# Fitting a nanobody to a mixed hydrophobic and acidic surface

How can a binder cover greasy side chains without stranding the charged groups beside them? Burying hydrocarbon is favorable, but burying a carboxylate costs hydration that new polar bonds must repay. A site on the Chloroflexota UPF0102 protein ADN00_15205 posed this problem across a helix, a strand and adjoining loops.

Target sequence: MKRTKQQTGRIGEQLAADFLTRQGFEIAGRNVRTSSGEIDLLARRGDLLVFVEVKTRTSTRFGFPEEAITPKKMARMMACAEEYLQNHAECDQEWRLDVISILAENSRNDPQIEWFENVFS

Starting nanobody: EVQLVESGGGLVQAGGSLGLSCSASGLTFILVQMGWYRQAPGKQREFVARIFILGATAYADTVKGRFTISRDNAKNTVYLQMNSLKPEDTAVYYCSSRGQGGPAYWGQGTLVTVSS

Structure prediction before any mutation:
Amino acid sequence: MKRTKQQTGRIGEQLAADFLTRQGFEIAGRNVRTSSGEIDLLARRGDLLVFVEVKTRTSTRFGFPEEAITPKKMARMMACAEEYLQNHAECDQEWRLDVISILAENSRNDPQIEWFENVFS
Amino acid sequence: EVQLVESGGGLVQAGGSLGLSCSASGLTFILVQMGWYRQAPGKQREFVARIFILGATAYADTVKGRFTISRDNAKNTVYLQMNSLKPEDTAVYYCSSRGQGGPAYWGQGTLVTVSS
């Protein structure tokens, strides 16, 4: 049975969360809503807070620019992060924006995970 | 060679107002958040106010409604307007900056003394 787009996104977010956990992060939030949009994952390691956008796809065609983040999307990610920090920033905290791209062409086998750290810098 | 230089500190009577400014150099100002912290003698440095890259602000509860942080990106400068000052606001005030995923940088501080 084919997975829906929503089911694929949930699987991708779980894969990204598991990946970040293996990198030593604690998942502090999932699908966190703000007035500017939604934060897919919020991850913490020590004093570092990471706002994570998860991109999941189930197929690849040659020539598709699948990892690009548009300036508009970047601005939206930044606005979400600043809104969150404005409402939760009790102390000075290092933070950044990351993107995790997941290609799950074969749901039985090794999904390809690409981690783009600090994409706004 | 990031440099943050505070100015505007001095002696003011309780109930008065004082404006601080901090000039930044050696960094790309529109890519950093800016903040103000303060340290009274014998106490730990504490958060006062922060202004983020897109202009959102945050304040410590002890200064909300009395202090206003703002930034002028054309002048690479952040400001702290302090109104209704209290003796408890007496401290060295430090400017700070932080980019994404990197260290904070600090100024040398400017002394604010509020007399009763």

Numbering is sequential along each chain, rather than by an antibody scheme. All structures and outcomes were computed, and none was confirmed by experiment.

Initially, the binder's CDR2 loop lay against the target helix bearing Met78, Glu82 and Leu85. CDR3 met the target's strand at Trp95 and formed a salt bridge from binder Arg98 to target Asp92, while CDR1 reached target Phe120. Each mutant was built on, and compared with, the best design so far, called the baseline.

## Leu31→Met/Phe52→Ile

With Leu31→Met/Phe52→Ile introduced, predicted affinity fell sharply. Leu31 in CDR1 had rested on target Phe120, and Phe52 in CDR2 on target Glu82, Leu85 and Gln86. The mutant could not be placed reliably. Losing the broad aromatic face may have hurt, but neither substitution was isolated.

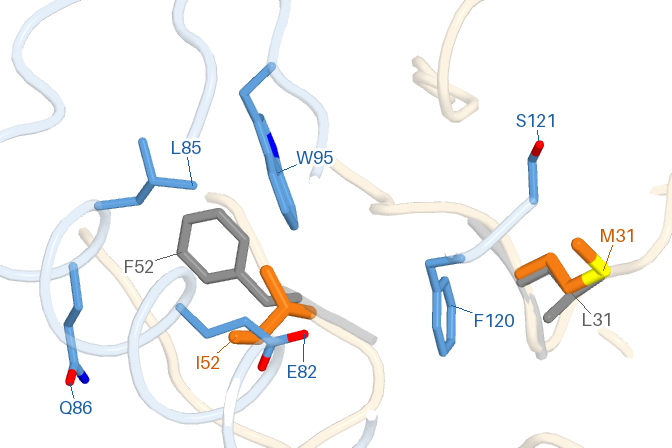
Leu31→Met/Phe52→Ile overlaid on the earlier pose near target Leu85 and Phe120, with old side chains gray, new ones orange and target residues blue. The close-ups each come from a single predicted structure, whose polar contacts are dashed; a bond that most other predictions lack is treated as absent in the text.

## Gln100→Ala

Judged against the baseline, the Gln100→Ala mutant's predicted hold was firmer. In CDR3, alanine preserved glutamine's packing on target Trp95 and Phe120 and its backbone hydrogen bond to Asn118, suggesting that the long polar side chain was dispensable. Binder Ile53 gained contact with Trp95, although framework Tyr37 let go of target Asp92. This mutant became the baseline.

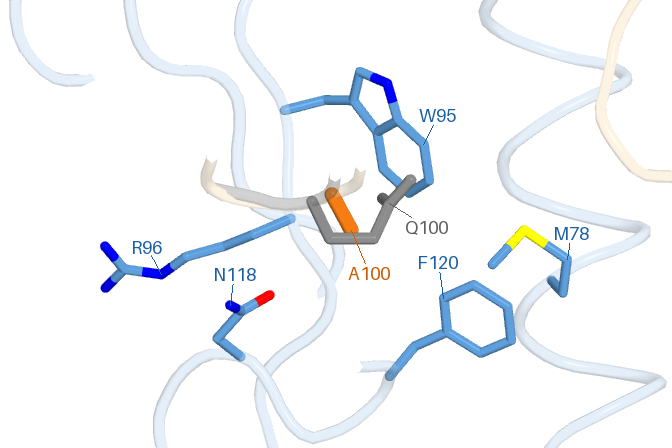
Gln100→Ala beside target Trp95, Asn118 and Phe120.

## Leu54→Gly

The Leu54→Gly mutant's modelled interaction lost much of the baseline's strength. This CDR2 leucine had covered target Met78, Ala79 and Glu82, with its backbone hydrogen-bonded to Glu82. No dependable arrangement emerged with glycine, which presumably removed the hydrophobic cover and loosened the loop.

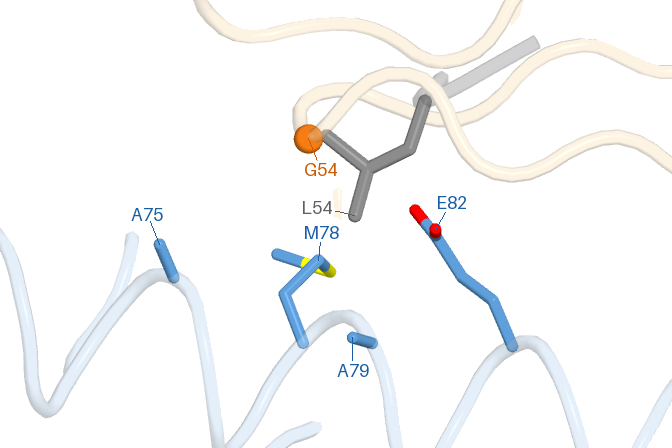
Leu54→Gly beside target Met78, Ala79 and Glu82.

## Leu54→His

Owing to Leu54→His, the predicted complex weakened greatly, and its geometry was again uncertain. Histidine offered bulk, but as a flat, polar ring. The patch at target Met78 and Ala79 apparently called for leucine's shape or greasiness as well as its volume.

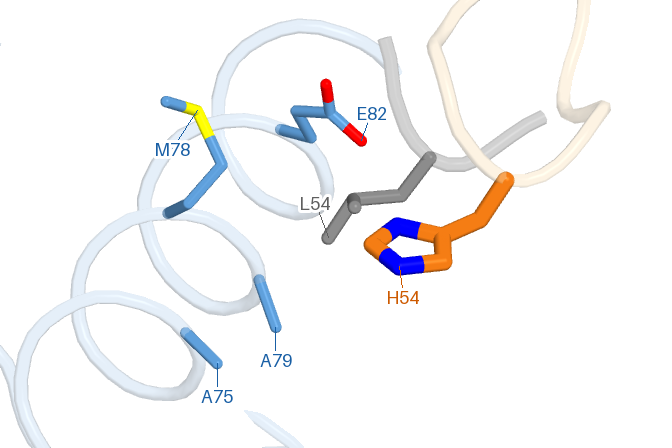
Leu54→His beside target Met78, Ala79 and Glu82.

## Phe52→Leu

With Phe52→Leu introduced, computed affinity dropped steeply. Leucine still touched target Glu82 and Leu85 but no longer reached Gln86. The binder shifted, pulling its Phe47 off target Ala89 and Glu90, and its Ile53 off Met78. Hydrophobicity alone seemed insufficient here; the ring may have set the binder's position on the helix.

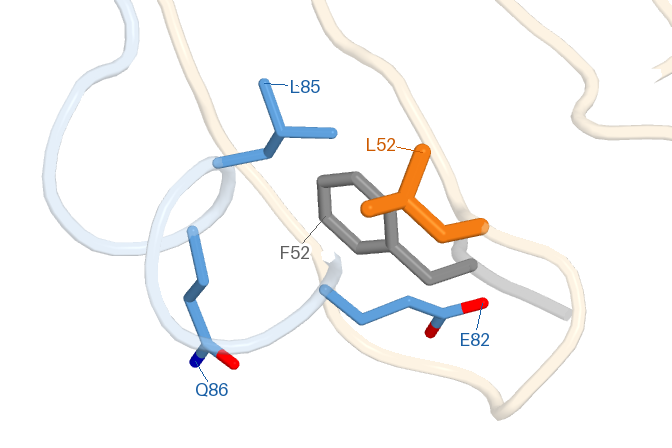
Phe52→Leu beside target Glu82, Leu85 and Gln86.

## Gly101→Ser

Against the baseline, the Gly101→Ser mutant's expected grip was far looser. Gly101 in CDR3 had made a main-chain hydrogen bond with the backbone of target Trp95. Serine left the placement unresolved, perhaps because a side chain hindered that close approach or disfavored the loop's conformation.

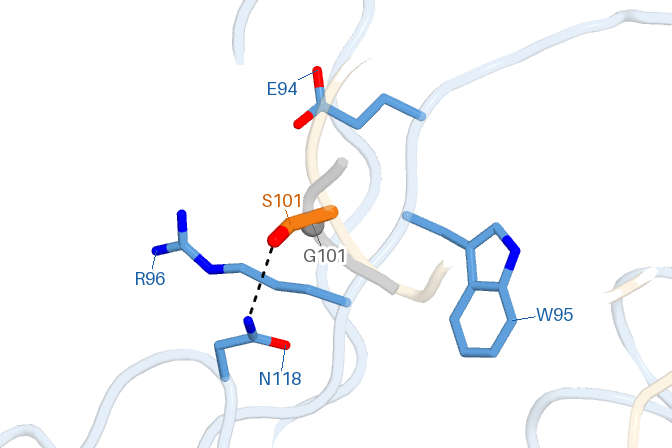
Gly101→Ser beside target Glu94, Trp95 and Asn118.

## Ile53→Leu/Gly102→Ser

The Ile53→Leu/Gly102→Ser mutant's predicted interaction fell far below the baseline's. Ile53 in CDR2 had spanned target Met78, Trp95 and Phe120 and bonded through its backbone to Glu82, whereas Gly102 in CDR3 only grazed Glu94. No convincing complex emerged. Altered branching within that hydrophobic cluster was a plausible cause, though not separable from the serine.

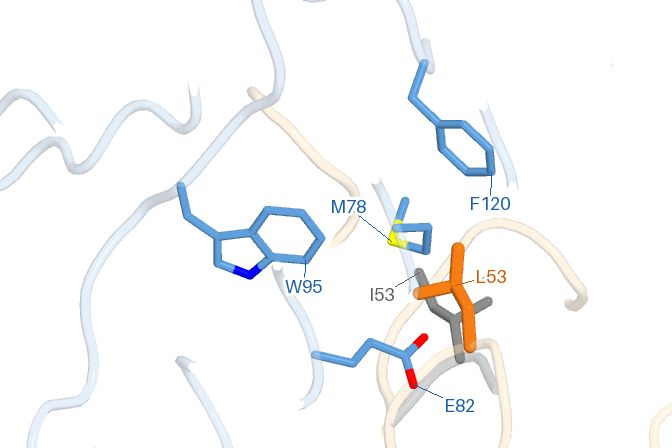
Ile53→Leu beside target Met78, Trp95 and Phe120.

## Ile30→Pro/Ala56→His

Owing to Ile30→Pro/Ala56→His, the modelled complex strengthened. Neither residue at CDR1 position 30 made lasting contact. In CDR2, alanine had just brushed target Gln86, while histidine lay against Glu82, Glu83 and Gln86 and hydrogen-bonded to Glu82. Binder Arg50 also gained a bond to target Cys91's backbone. A hydrogen-bond donor suits this acidic surface, but proline might also have helped by stiffening its loop. Both were carried forward.

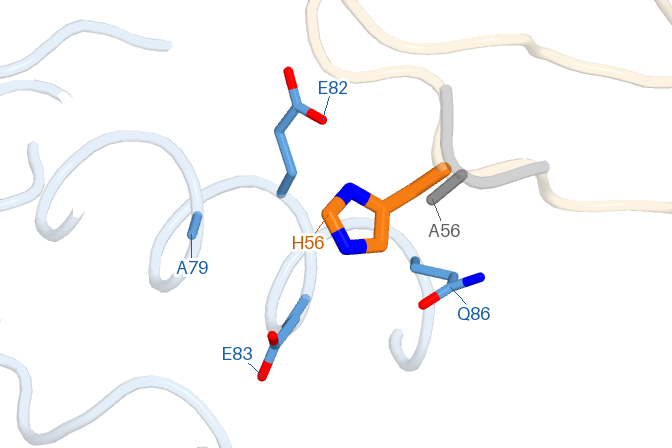
Ala56→His beside target Glu82, Glu83 and Gln86.

## Phe29→Ser

With Phe29→Ser introduced, predicted affinity rose substantially. Neither side chain steadily touched the target, so the effect appeared indirect, perhaps a resettling of CDR1. Binder Pro30 now met target Phe120, and binder Val32 met both Trp95 and Phe120. Meanwhile, binder Leu31 left Phe120, Phe52 left Gln86, and Arg50 lost its bond to Cys91. This mutant became the baseline.

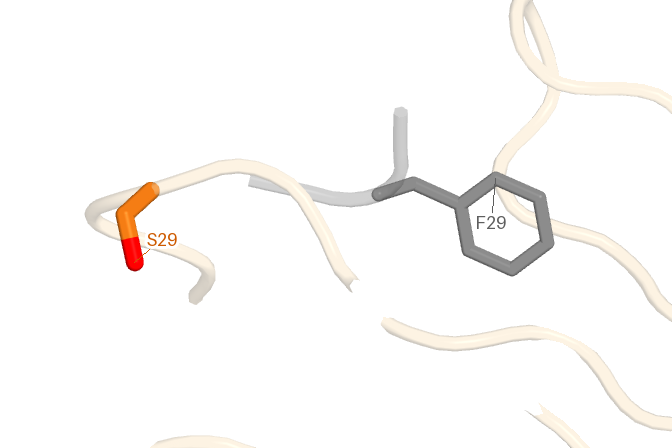
Phe29→Ser, with the old binder overlaid on the new pose and no target residue close enough to draw.

## Gly101→Lys

Compared with the baseline, the Gly101→Lys mutant's computed hold was looser. Lysine only skimmed target Glu94 and Asn118, and the backbone bond to Trp95 disappeared. Binder Pro30 also left target Phe120, and binder Gln33 lost a bond to Asp92. Gains elsewhere, including a salt bridge from binder Arg50 to Asp92, did not compensate. As with serine, a side chain seemed to obstruct the backbone pairing.

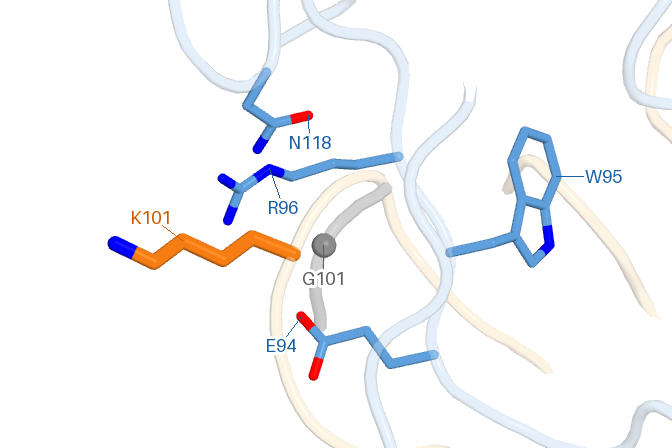
Gly101→Lys beside target Glu94, Trp95 and Asn118.

## Val32→Tyr/Leu54→Phe

The Val32→Tyr/Leu54→Phe mutant's predicted interaction was much weaker than the baseline's, with no trustworthy placement. Valine had fitted against target Trp95 and Phe120, and leucine against the helix at Met78. Either larger ring could have crowded an already occupied space.

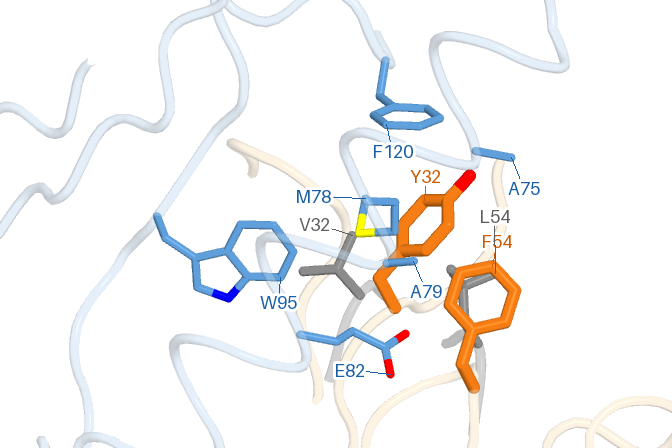
Val32→Tyr/Leu54→Phe beside target Met78, Trp95 and Phe120.

## Phe52→His/Gly55→Ser

Owing to Phe52→His/Gly55→Ser, the computed complex weakened severely and lacked a well-defined geometry. Phe52 had by now been lying on target Glu82, Leu85 and Trp95, while Gly55 scarcely reached Glu82. A smaller, polar ring may have suited those hydrophobic neighbors poorly, or serine may have strained the CDR2 turn.

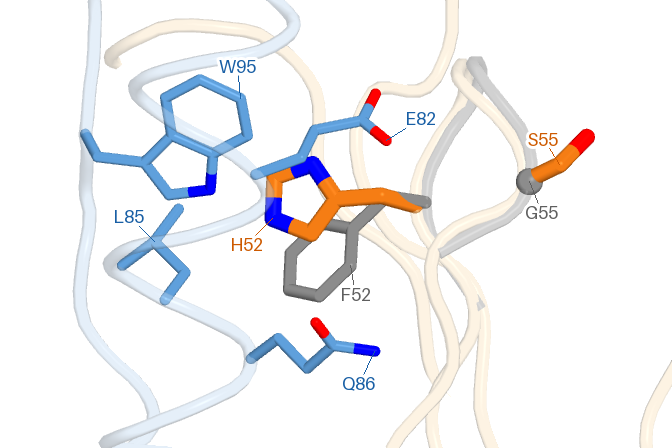
Phe52→His/Gly55→Ser overlaid on the earlier pose near target Glu82, Leu85 and Trp95.

## Gly102→Thr

With Gly102→Thr introduced, predicted affinity held steady. Threonine, like glycine, only grazed target Glu94. New bonds from binder Arg50 and Arg98 to target Asp92 brought no clear benefit, and the baseline stood. This tolerance hinted that Ile53→Leu had caused the earlier loss, although the residue at 102 and the baseline both differed.

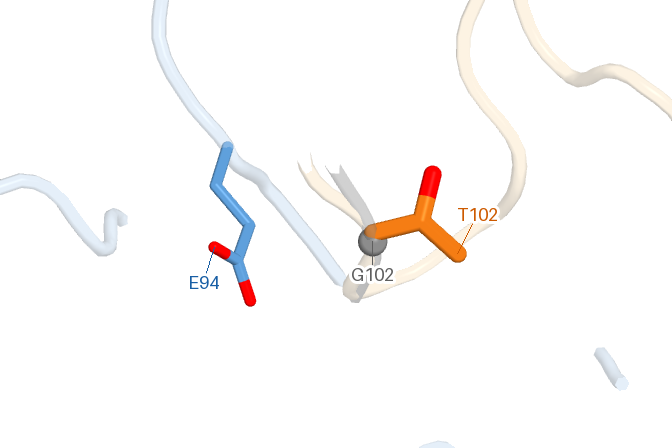
Gly102→Thr beside target Glu94.

## His56→Val/Gly99→Thr

Judged against the baseline, the His56→Val/Gly99→Thr mutant's modelled hold was essentially unchanged. Valine kept the packing on target Glu82 and Gln86 but gave up the hydrogen bond and the contact with Glu83. Position 99 in CDR3 stayed clear of the target, and binder Arg98 left Glu94. Histidine's bond thus seemed optional, unless threonine masked its loss. Neither substitution was kept.

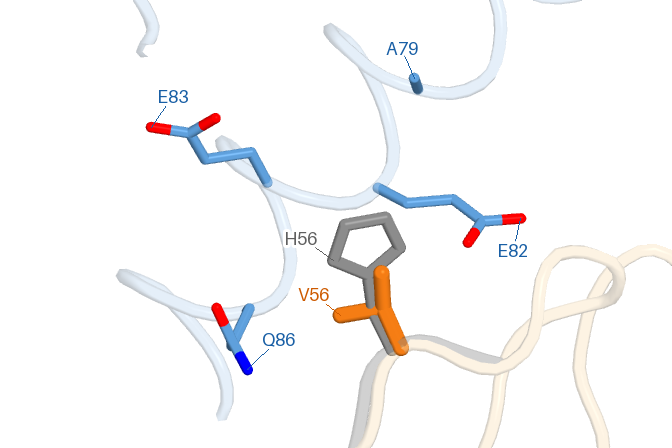
His56→Val beside target Glu82, Glu83 and Gln86.

## Ser96→Tyr

The Ser96→Tyr mutant's predicted interaction lost strength against the baseline. Serine, at the base of CDR3, had made no stable contact, whereas tyrosine pressed on target Asp92. Binder Tyr37, which had regained its hydrogen bond and packing there, lost both, and binder Arg50 lost its packing too. The ring apparently displaced better partners for the carboxylate.

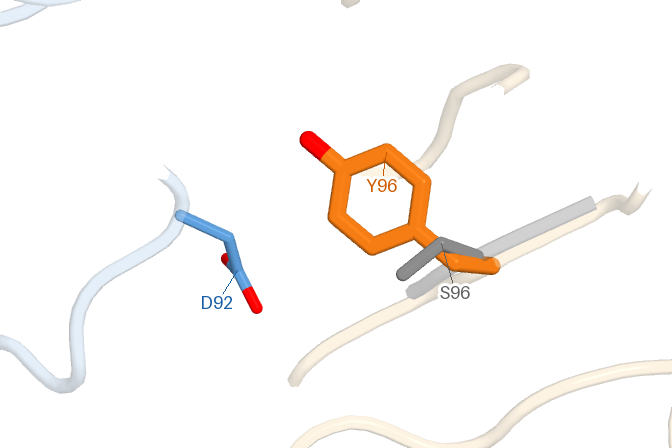
Ser96→Tyr beside target Asp92.

## Gly99→Met

With Gly99→Met, the computed complex stayed about as strong as before. Neither residue engaged the target, so the added hydrocarbon presumably had nothing there to cover. A salt bridge from binder Arg50 to target Asp92 again appeared without clear benefit, and the baseline was retained.

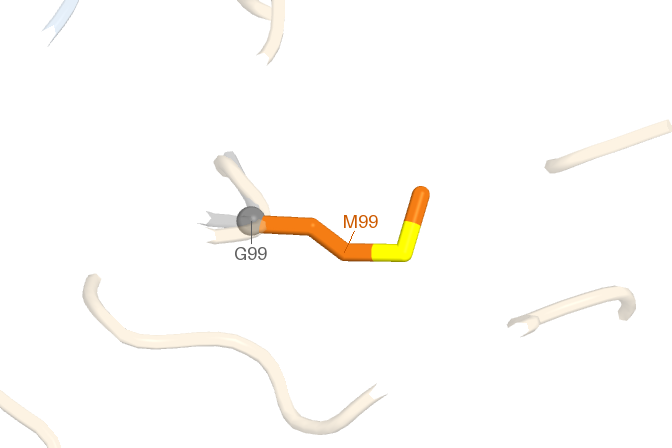
Gly99→Met, with no target residue close enough to draw.

## What the target wants from a binder

The best design carried Phe29→Ser/Ile30→Pro/Ala56→His/Gln100→Ala. It had a confidently modelled interface and was predicted to bind far better than the starting nanobody.

Final sequence: EVQLVESGGGLVQAGGSLGLSCSASGLTSPLVQMGWYRQAPGKQREFVARIFILGHTAYADTVKGRFTISRDNAKNTVYLQMNSLKPEDTAVYYCSSRGAGGPAYWGQGTLVTVSS

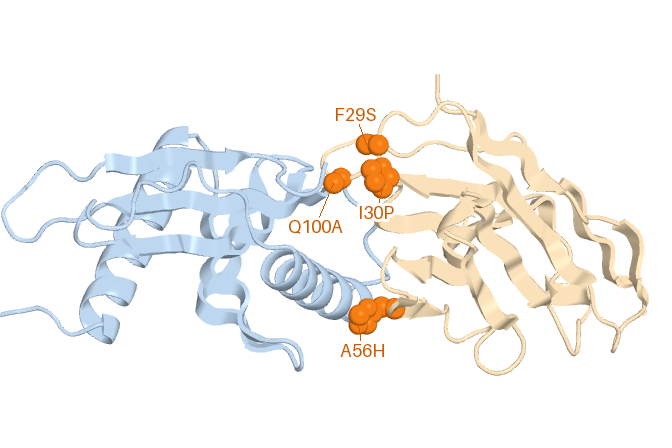
The final complex, with the target pale blue, the binder pale orange and the substituted side chains as orange spheres.

The predictions favored a closely fitted hydrophobic center. On the binder, that meant Phe52's large nonpolar ring against target Leu85 and Trp95, and Leu54's branched side chain over Met78 and Ala79. Ile53, Pro30 and Val32 covered target Phe120, though their individual contributions were not isolated. Small residues were preferred at binder positions 29 and 100, and glycine at 101, where the backbone paired with target Trp95.

Around this center, the favored design supplied polar partners: binder Gln33, Tyr37 and Arg98 for target Asp92, and the CDR2 backbone and His56 for Glu82. Binder positions 56, 99 and 102 appeared to allow some variety. The predictions argued against replacing Phe52 or Leu54, adding a side chain at 101, or crowding target Asp92 with a bulky residue at binder position 96.